Antibody variants against a Bacteroidota ribosomal subunit interface protein

Target, the ribosomal subunit interface protein (possibly one domain of it): MEKFNLNIKYNKQNLALEVKEYLHHSHQRCKIEVFQDEKLLVSFNPDDHETLSVCQNPAQLDNKLVHLIADKIEEKIDLLG

Starting Fv, numbered sequentially along each chain (H: heavy, L: light; target residues have no prefix): VH: EVQLVQSGPELKKPGASVKVSCKASGYTSTNYKMNWVRQAPGQGLEWMGWIRTGIGWITYADDFKGRFVFSLDTSVSTAYLQISSLKAEDTAVYYCERKGLRNNWGQGTLVTVSS VL: DIQVTQSPSSLSASVGDRVTITCITSTDVDNFLNWYQQKPGKVPKLLISGASSLQPGVPSRFSGSGSGTDFTLTISSLQPEDVATYYCLQVDDQIKTFGQGTKVEIK

In silico complex, binder last:
Amino acid sequence: MEKFNLNIKYNKQNLALEVKEYLHHSHQRCKIEVFQDEKLLVSFNPDDHETLSVCQNPAQLDNKLVHLIADKIEEKIDLLG
Amino acid sequence: EVQLVQSGPELKKPGASVKVSCKASGYTSTNYKMNWVRQAPGQGLEWMGWIRTGIGWITYADDFKGRFVFSLDTSVSTAYLQISSLKAEDTAVYYCERKGLRNNWGQGTLVTVSS
Amino acid sequence: DIQVTQSPSSLSASVGDRVTITCITSTDVDNFLNWYQQKPGKVPKLLISGASSLQPGVPSRFSGSGSGTDFTLTISSLQPEDVATYYCLQVDDQIKTFGQGTKVEIK
């Protein structure tokens, strides 16, 4: 498991998030989980074209915020290789 | 391999409309993310905005709010840029772009607006 | 919007020279900055993502560095095929911003 911090600018607020990326794939676990203050907000799985799909959205984040988080993770993951 | 193939060049008069297409050939998912970039003749690159499928969310850069409309048709894996009320200053090459693919830029579509 | 100031606007150098191009952003963009190459008459090509991650197939003479507001693209030994305009793009904000471009020529 790898993890990194992510700052999201949304509705004039800065959100400090922690992203956990699991190194192995499993049918029971979404590959990428996003936390704020240790609370799971949203999770994703990558498709075959390195684009994230929503796996779970337990915090019921609106679509705009989900897209911003996914976009930033997609940019960051290229860095982690 | 996924390739981005854009529609051919357009010659238009001021006041007309144009619709540029960008097909992601070889793509097997309905989960699209597409950026649009403009380059006027002899000028630099200008990020216009992006659209993402599945959730239907669109962002436009400030200069492109209004006459510019992004859309997607996931059934044919195609993104569209429509420009209404064309002006001479809309003359440019328009690119679609998706990061993370081998050929992550379309070949560009030249739109020429002249009397 | 985040402003991106790229410098120089153009440069001319000899084959084998070390070339340095700088982008400065108006706010901290962490490492969310990409570098693109556009050869004359060609479509742009992504060279570097995340400030420093070299894309597959890009020659190792290209490197990127920096974080926050100050970023550098370096060509360690300029080659004839590197004649192009280079752009940085900040991808931290929902509105992305290109730098103005740097035209690189061989003298």
């Amino acid at each position: 498991m790898e993890k990194f911090n992510l700052n999201i600018k949304y509705n004039k607020q800065n959100l400090a998030l922690e992203v956990k990326e699991y190194l192995h794939h499993s049918h029971q676990r979404c590959k990428i989980e996003v936390f704020q203050d240790e609370k799971l907000l949203v999770s994703f799985n990558p498709d075959d074209h390195e684009t994230l799909s929503v796996c779970q959205n337990p915090a019921q984040l609106d679509n705009k915020l989900v897209h911003l988080i996914a976009d930033k993770i997609e940019e960051k993951i290229d860095l982690l290789g | 391999e996924v390739q981005l193939v854009q529609s051919g060049p357009e010659l238009k008069k001021p006041g007309a409309s144009v619709k540029v297409s960008c097909k992601a050939s070889g793509y097997t998912s309905t989960n699209y993310k597409m950026n649009w970039v403009r380059q006027a003749p002899g000028q630099g690159l200008e990020w216009m905005g992006w659209i993402r499928t599945g959730i239907g969310w669109i962002t436009y850069a400030d200069d492109f709010k209004g006459r510019f409309v992004f859309s997607l048709d996931t059934s044919v894996s195609t993104a569209y840029l429509q420009i209404s009320s064309l002006k001479a200053e809309d003359t440019a090459v328009y690119y679609c772009e998706r990061k993370g693919l081998r050929n992550n830029w379309g070949q560009g579509t030249l739109v020429t607006v002249s009397s | 919007d985040i402003q991106v100031t790229q410098s120089p606007s153009s440069l001319s150098a000899s084959v084998g020279d070390r070339v340095t191009i700088t982008c400065i952003t108006s706010t901290d963009v962490d490492n969310f900055l990409n570098w693109y190459q556009q050869k004359p008459g060609k479509v742009p090509k992504l060279l570097i993502s995340g400030a420093s991650s070299l894309q597959p197939g890009v020659p190792s003479r290209f490197s990127g560095s920096g974080s926050g507001t100050d970023f550098t693209l370096t060509i360690s030994s300029l080659q004839p095929e590197d004649v192009a305009t280079y752009y940085c793009l900040q991808v931290d904000d929902q509105i992305k911003t290109f730098g103005q471009g740097t035209k690189v020529e061989i003298k």

All structures and effects on binding described here are computed predictions, not laboratory measurements.

1. H:N31T, in CDR-H1, ranks about level with the starting design, which remains the reference, the best design so far. H:Asn31 lies against Thr51 and hydrogen-bonds to Ser53 and the Leu52 backbone. The shorter threonine touches Asp47 instead, while L:Asp28 gains a backbone hydrogen bond to Lys9. The asparagine's bonds seem dispensable here.

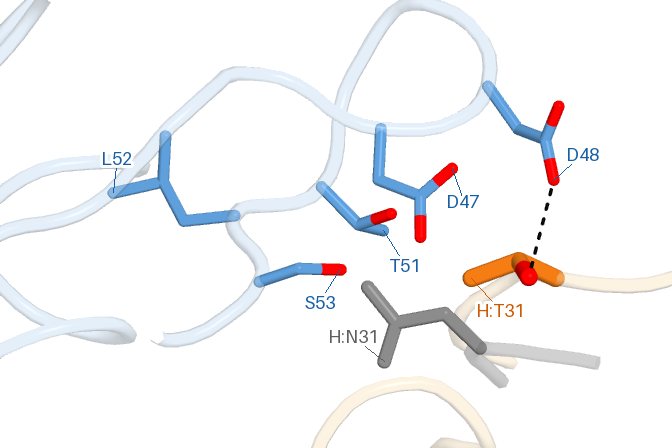
H:N31T near Asp47, Thr51, Leu52 and Ser53, with the old side chain gray, the new one orange and target residues blue. Here and below, any dashes link polar atoms that lie close in one sampled model; only those that persist from model to model count as bonds in the text.

2. Combining H:Y27T, L:F32E, L:V91E and L:K96H gives a large predicted loss. No reliable complex emerges. In the reference, H:Tyr27 contacts His49, L:Lys96 pairs with Asp71, and both L:Phe32 and L:Val91 rest against Glu75. Two new carboxylates beside that glutamate could repel it, though no replacement is isolated.

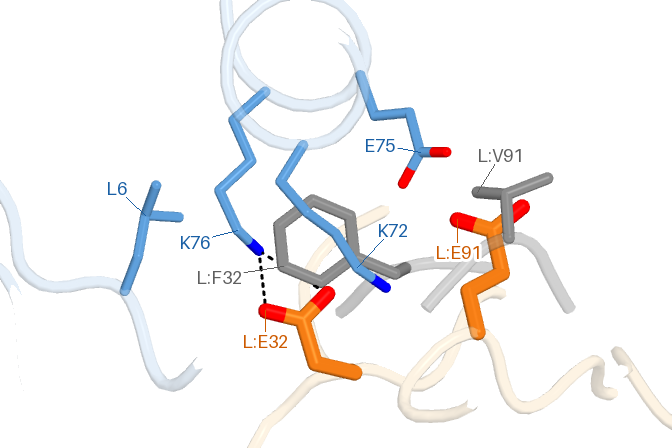
L:F32E and L:V91E with Leu6, Lys72, Glu75 and Lys76.

3. H:G26S, H:W50H, L:T27Q and L:G50W together leave the ranking essentially unchanged and are not kept. In CDR-H2, H:His50 trades tryptophan's contact with Asp71 for a hydrogen bond to His67. In CDR-L2, L:Trp50 covers Glu75, Lys76 and Ile77, where glycine only grazed Leu79. The other two new residues make no lasting contact, and L:Asp92 loses its backbone bond to Lys72. Gains and losses may cancel.

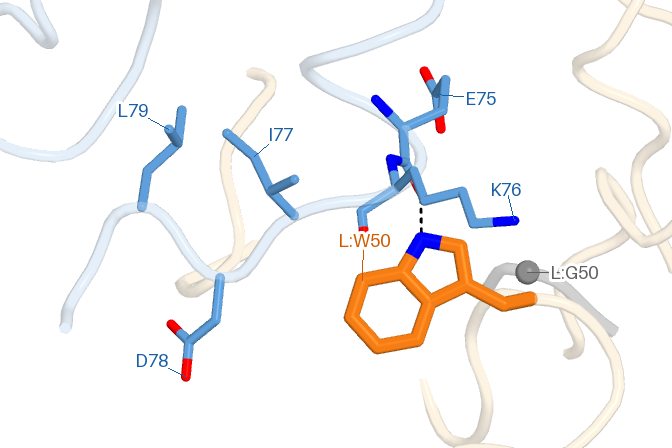
L:G50W beside the target stretch from Glu75 to Leu79.

4. With H:Y27W and L:D92P, the design falls far behind in the prediction. The model cannot place it with confidence. L:Asp92, in CDR-L3, holds Lys72 through a salt bridge and a backbone hydrogen bond; proline removes the charge and constrains the loop. The bulkier H:Trp27, at the His49 contact, may also contribute.

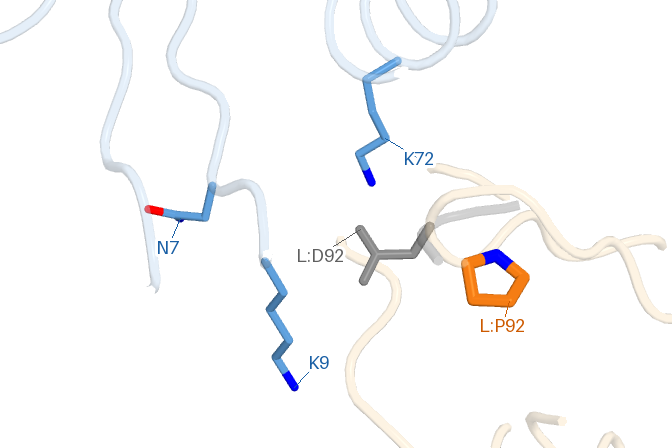
L:D92P with Asn7, Lys9 and Lys72.

5. The pair H:R52T and L:F32E ranks far lower. Its binding mode is unresolved. H:Arg52, in CDR-H2, bridges to Glu74, bonds to the Leu52 backbone and touches His67. L:Phe32, in CDR-L1, lies against Leu6, Lys72, Glu75 and Lys76, a broad surface that glutamate probably covers poorly. L:F32E also appears in design 2, making it a suspect.

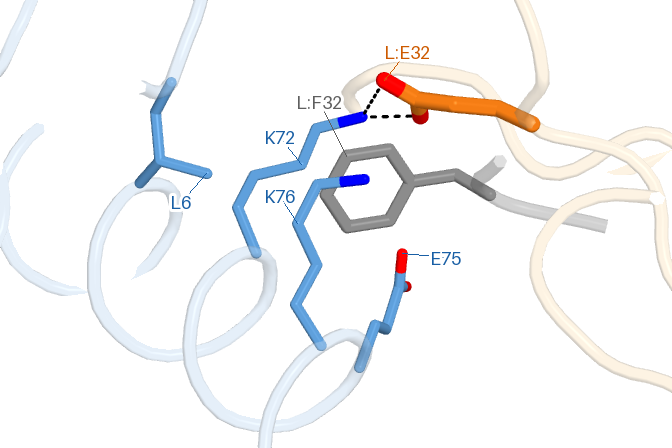
L:F32E among Leu6, Lys72, Glu75 and Lys76.

6. The predicted effect of H:W50Q, H:R52Q, L:V91R and L:D92Y is strongly negative. No dependable arrangement is found. The replacements remove the groups that pair with Glu74 and Lys72, take an aromatic ring away from Asp71, and put a long side chain where valine meets Glu75. Their separate effects are unknown.

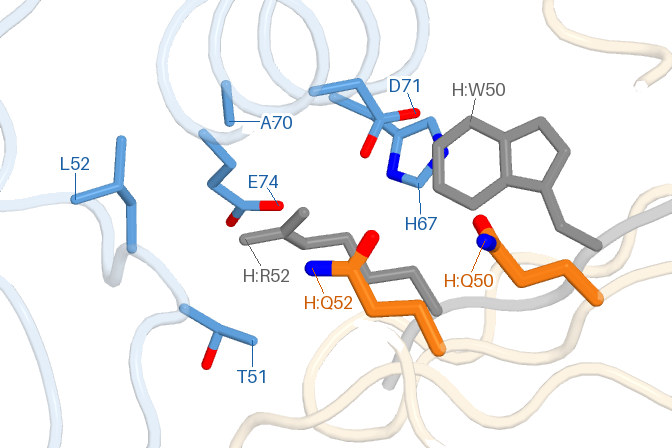
H:R52Q and H:W50Q with Leu52, His67, Asp71 and Glu74.

7. H:R52I alone makes little difference to the ranking and is not kept. Isoleucine preserves the His67 contact but cannot bond to Glu74 or Leu52. The antibody repositions, losing some CDR-H1 contacts while H:Leu101 reaches Pro46 and the Glu50 backbone. The arginine thus appears replaceable, which points toward the accompanying replacements in designs 5 and 6.

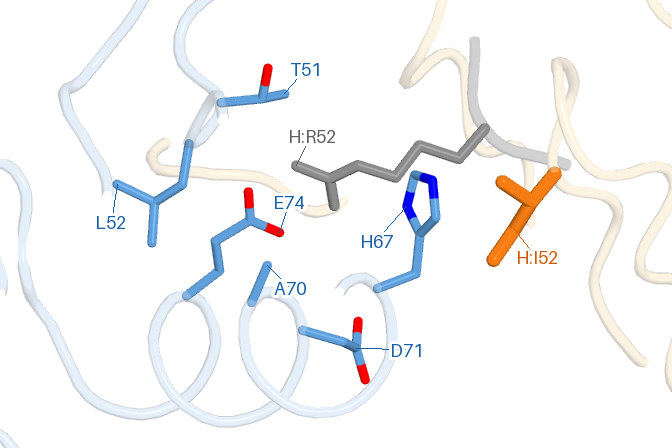
H:R52I with Leu52, His67 and Glu74.

8. H:K99R, in CDR-H3, comes out ahead in the prediction and becomes the reference. Lysine pairs with Glu75 and Asp78, whereas arginine pairs with Asp71 and Glu75, as H:Lys33 releases Asp71. The broad guanidinium group plausibly suits acids one helical turn apart. Nearby, H:Leu101 gains contact with Asp78, and the H:Arg102 backbone bonds to Glu50.

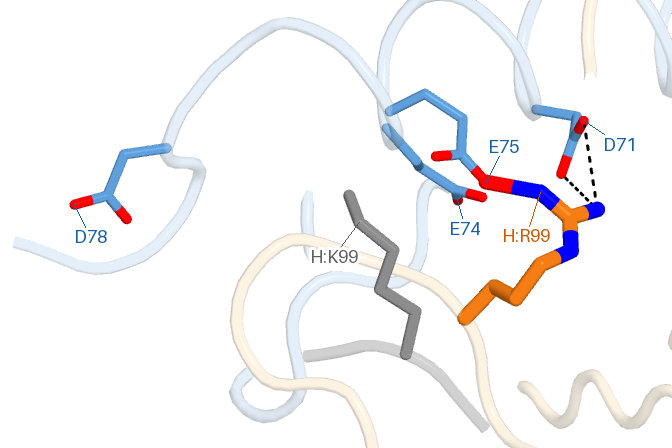
H:K99R with Asp71, Glu74, Glu75 and Asp78.

9. H:L101F, also in CDR-H3, makes the modelled interaction weaker and is dropped. Leucine nestles against Ile77 and Asp78, but phenylalanine only brushes His49 and Glu50. H:Arg102 loses its hold on Glu50, although H:Lys33 regains Asp71. In this setting the larger ring apparently fails to settle into leucine's place.

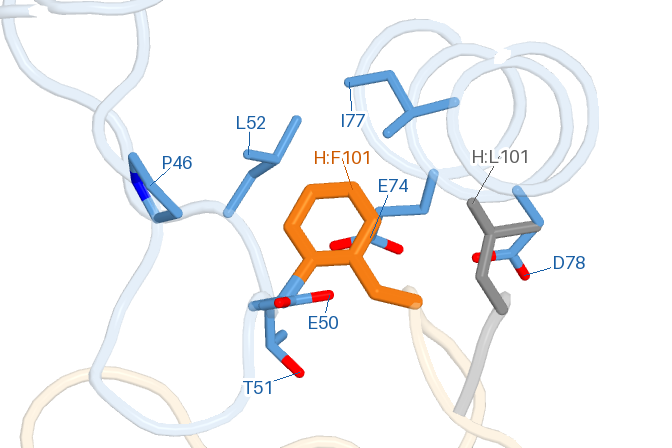
H:L101F with Glu50, Ile77 and Asp78, the old binder overlaid on the new pose.

10. H:W57Q together with H:L101F produces a large predicted loss. In CDR-H2, glutamine keeps tryptophan's His67 contact and adds a hydrogen bond. H:Phe101 leaves Ile77 and Asp78 for Leu80, and H:Arg98 loses its bond to the His49 backbone. The drop exceeds that of design 9, suggesting that the tryptophan's broad surface is worth more than the new bond.

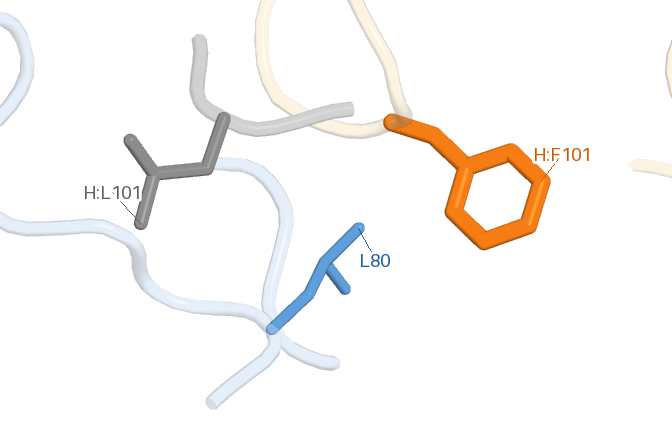
H:L101F near Leu80, the old binder overlaid on the new pose.

11. H:G26M with H:R52D yields a predicted gain, and both enter the reference. In CDR-H1, methionine rests against His49, which glycine hardly reached. H:Asp52 gives up arginine's bonds to Glu74 and Leu52 and hydrogen-bonds to His67, a reasonable partner for a short carboxylate. The antibody moves, H:Lys33 switches from Glu74 to Asp71, and H:Tyr32 meets Thr51. Either replacement could be responsible.

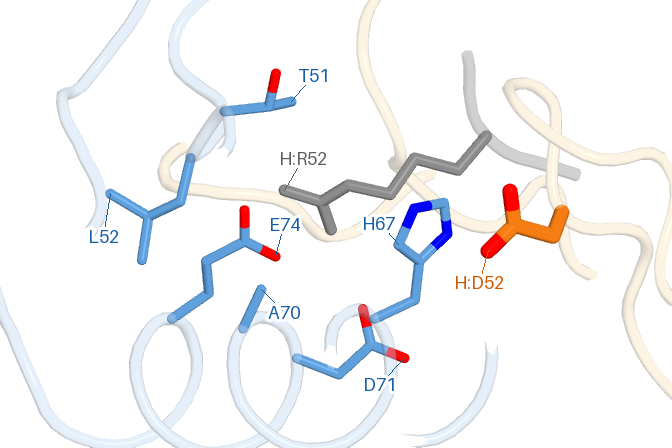
H:R52D with Leu52, His67, Asp71 and Glu74.

12. L:S49D and L:D92S rank far below the reference. The complex is too uncertain to read new contacts from. The first adds a negative charge at a framework position at the edge of Glu75, and the second removes the charge that pairs with Lys72. Both could worsen the electrostatic match.

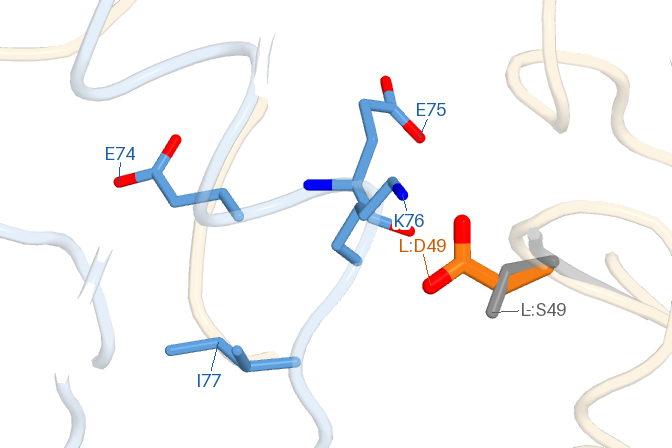
L:S49D near Glu74, Glu75 and Lys76, the variant overlaid on the earlier design's pose.

13. For H:Y32Q with H:R98Q, the predicted effect is negative, and neither is kept. Glutamine at H:32 still touches Thr51, but at H:98, in CDR-H3, it loses arginine's hydrogen bond to the His49 backbone. H:Met26 also leaves His49, and H:Leu101 loses its backbone bond with Glu50. Arginine's reach may help secure this target loop.

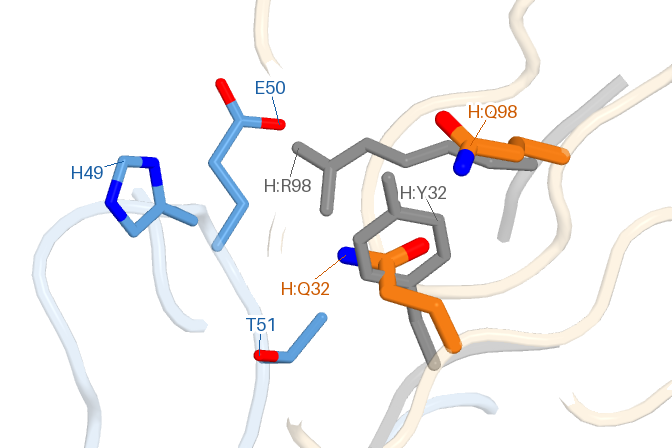
H:Y32Q and H:R98Q with His49, Glu50 and Thr51.

14. With H:N31T, H:Y32N, H:L101F and L:N31D, the modelled interaction gets stronger, and all four join the reference. H:Thr31 retains the Leu52 and His67 contacts, and H:Asn32 retains Thr51. In CDR-L1, L:Asp31 turns a hydrogen bond to Lys76 into a salt bridge, while H:Arg102 switches its bridge from Glu50 to Asp78. H:Phe101 keeps leucine's backbone bond with Glu50 and sits among Leu52, Ile77, Leu79 and Leu80. Unlike in designs 9 and 10, the ring finds a hydrophobic seat, perhaps because of the repositioning in design 11. No single replacement can be credited.

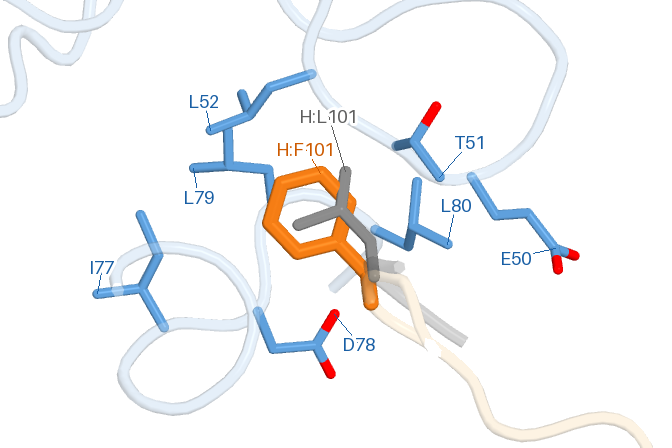
H:L101F among Glu50, Leu52, Ile77, Leu79 and Leu80.

15. H:S29Q and H:T31E, both in CDR-H1, come out far behind in the prediction. Serine hydrogen-bonds to Asp47 and Thr51, and threonine to the Leu52 backbone. Their longer successors merely skim His49, and the antibody is displaced, with H:Lys33 losing its packing against Asp71. This close approach seems to suit short polar side chains.

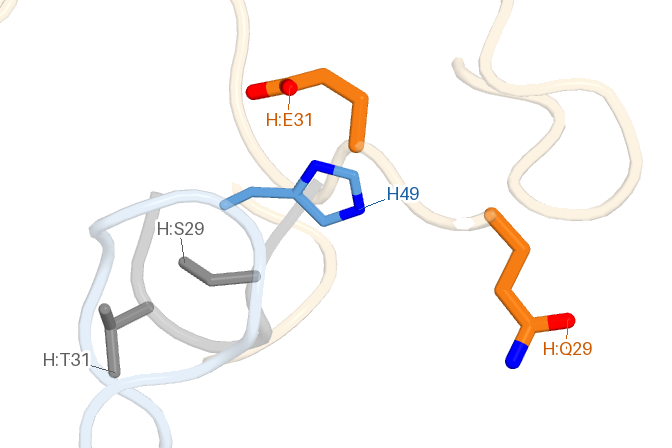
H:T31E and H:S29Q near His49, the old binder overlaid on the new pose.

16. The set H:M26G, H:N32F, H:R99K and L:D31N brings a large predicted loss. H:Gly26 has no stable contact, H:Phe32 loses Thr51, and neutral L:Asn31 gives up the Lys76 salt bridge. H:Lys99 still pairs with Glu75 and adds Asp71, but the antibody reorients and H:Ser29 loses its hydrogen bonds. Since tyrosine at H:32 reached Thr51 earlier, ring size alone is an unlikely explanation.

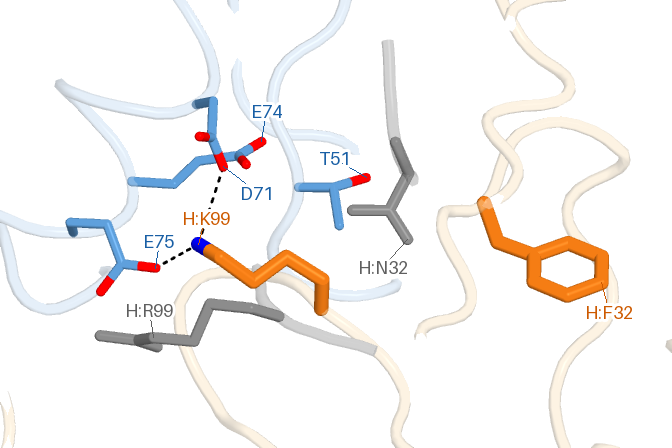
H:R99K and H:N32F with Thr51, Asp71 and Glu75.

17. L:S49D on its own ranks far lower. No trustworthy complex forms. The framework serine only skirts Glu75, so lost contact explains little; repulsion between aspartate and that glutamate is the likelier cause. This replacement could be enough to account for design 12, leaving the cost of L:D92S unknown.

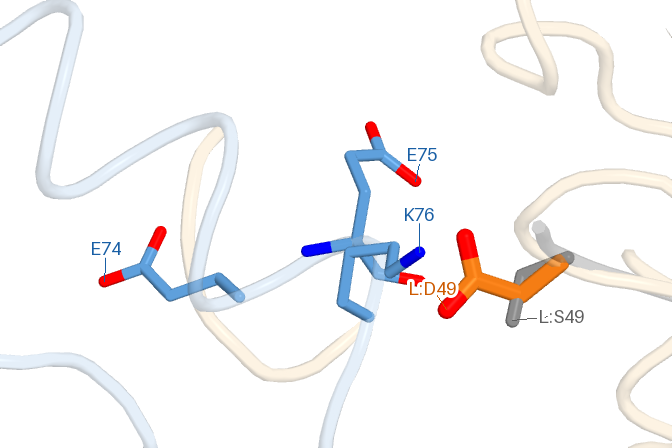
L:S49D near Glu74, Glu75 and Lys76, the variant overlaid on the earlier design's pose.

18. H:R102T, in CDR-H3, is roughly neutral in the prediction, so the reference stands. Arginine touches Glu50 and Leu80 and pairs with Asp78. Threonine keeps only Glu50, now with a hydrogen bond, and H:Ser29 loses its bond to Asp47. The Asp78 salt bridge appears optional.

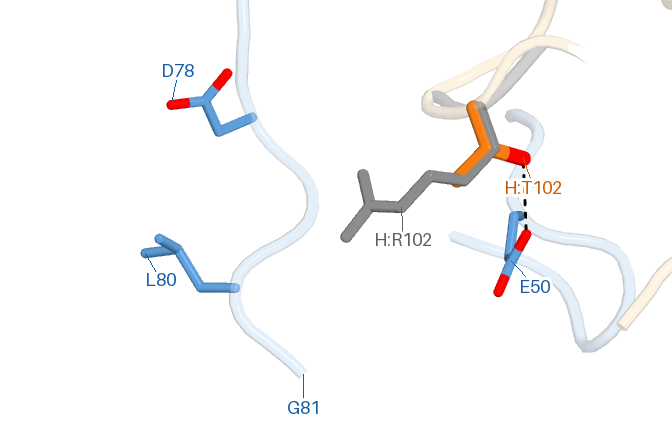
H:R102T with Glu50, Asp78 and Leu80.

Design 14 is the best overall, ranking far above the start with a confidently predicted interface. It carries H:G26M, H:N31T, H:Y32N, H:R52D, H:K99R, H:L101F and L:N31D.

Final sequence: VH: EVQLVQSGPELKKPGASVKVSCKASMYTSTTNKMNWVRQAPGQGLEWMGWIDTGIGWITYADDFKGRFVFSLDTSVSTAYLQISSLKAEDTAVYYCERRGFRNNWGQGTLVTVSS VL: DIQVTQSPSSLSASVGDRVTITCITSTDVDDFLNWYQQKPGKVPKLLISGASSLQPGVPSRFSGSGSGTDFTLTISSLQPEDVATYYCLQVDDQIKTFGQGTKVEIK

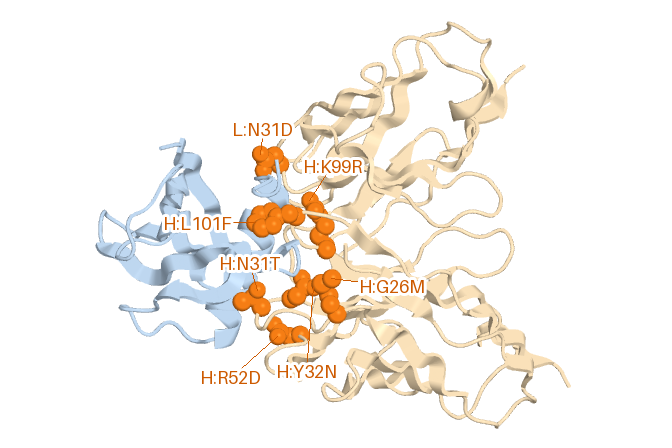
The whole final complex, with the target pale blue, the binder pale orange and side chains that differ from the start as orange spheres.

Along the target's helix, the predictions favor matched charges: H:Lys33 at Asp71, arginine at H:99 against Glu75, and aspartates at L:92 and L:31 for Lys72 and Lys76. Of these, only H:99 is tested alone. Aromatic residues at L:32 and H:57 supply broad packing, and His67 accepts aspartate at H:52, where arginine is unnecessary.

From Asp47 to Leu52, the predictions favor short polar residues at H:29 and H:31, with H:Arg98 reaching the His49 backbone. H:101 suits a hydrophobic side chain, with phenylalanine favored only in the setting where it fits among Leu52, Ile77, Leu79 and Leu80. H:102 tolerates either arginine or threonine.

The clearest thing to avoid is aspartate at L:49, near Glu75. Combined replacements also argue, less conclusively, against acids at L:32 and L:91, removing L:Asp92, and lengthening H:29 and H:31 together.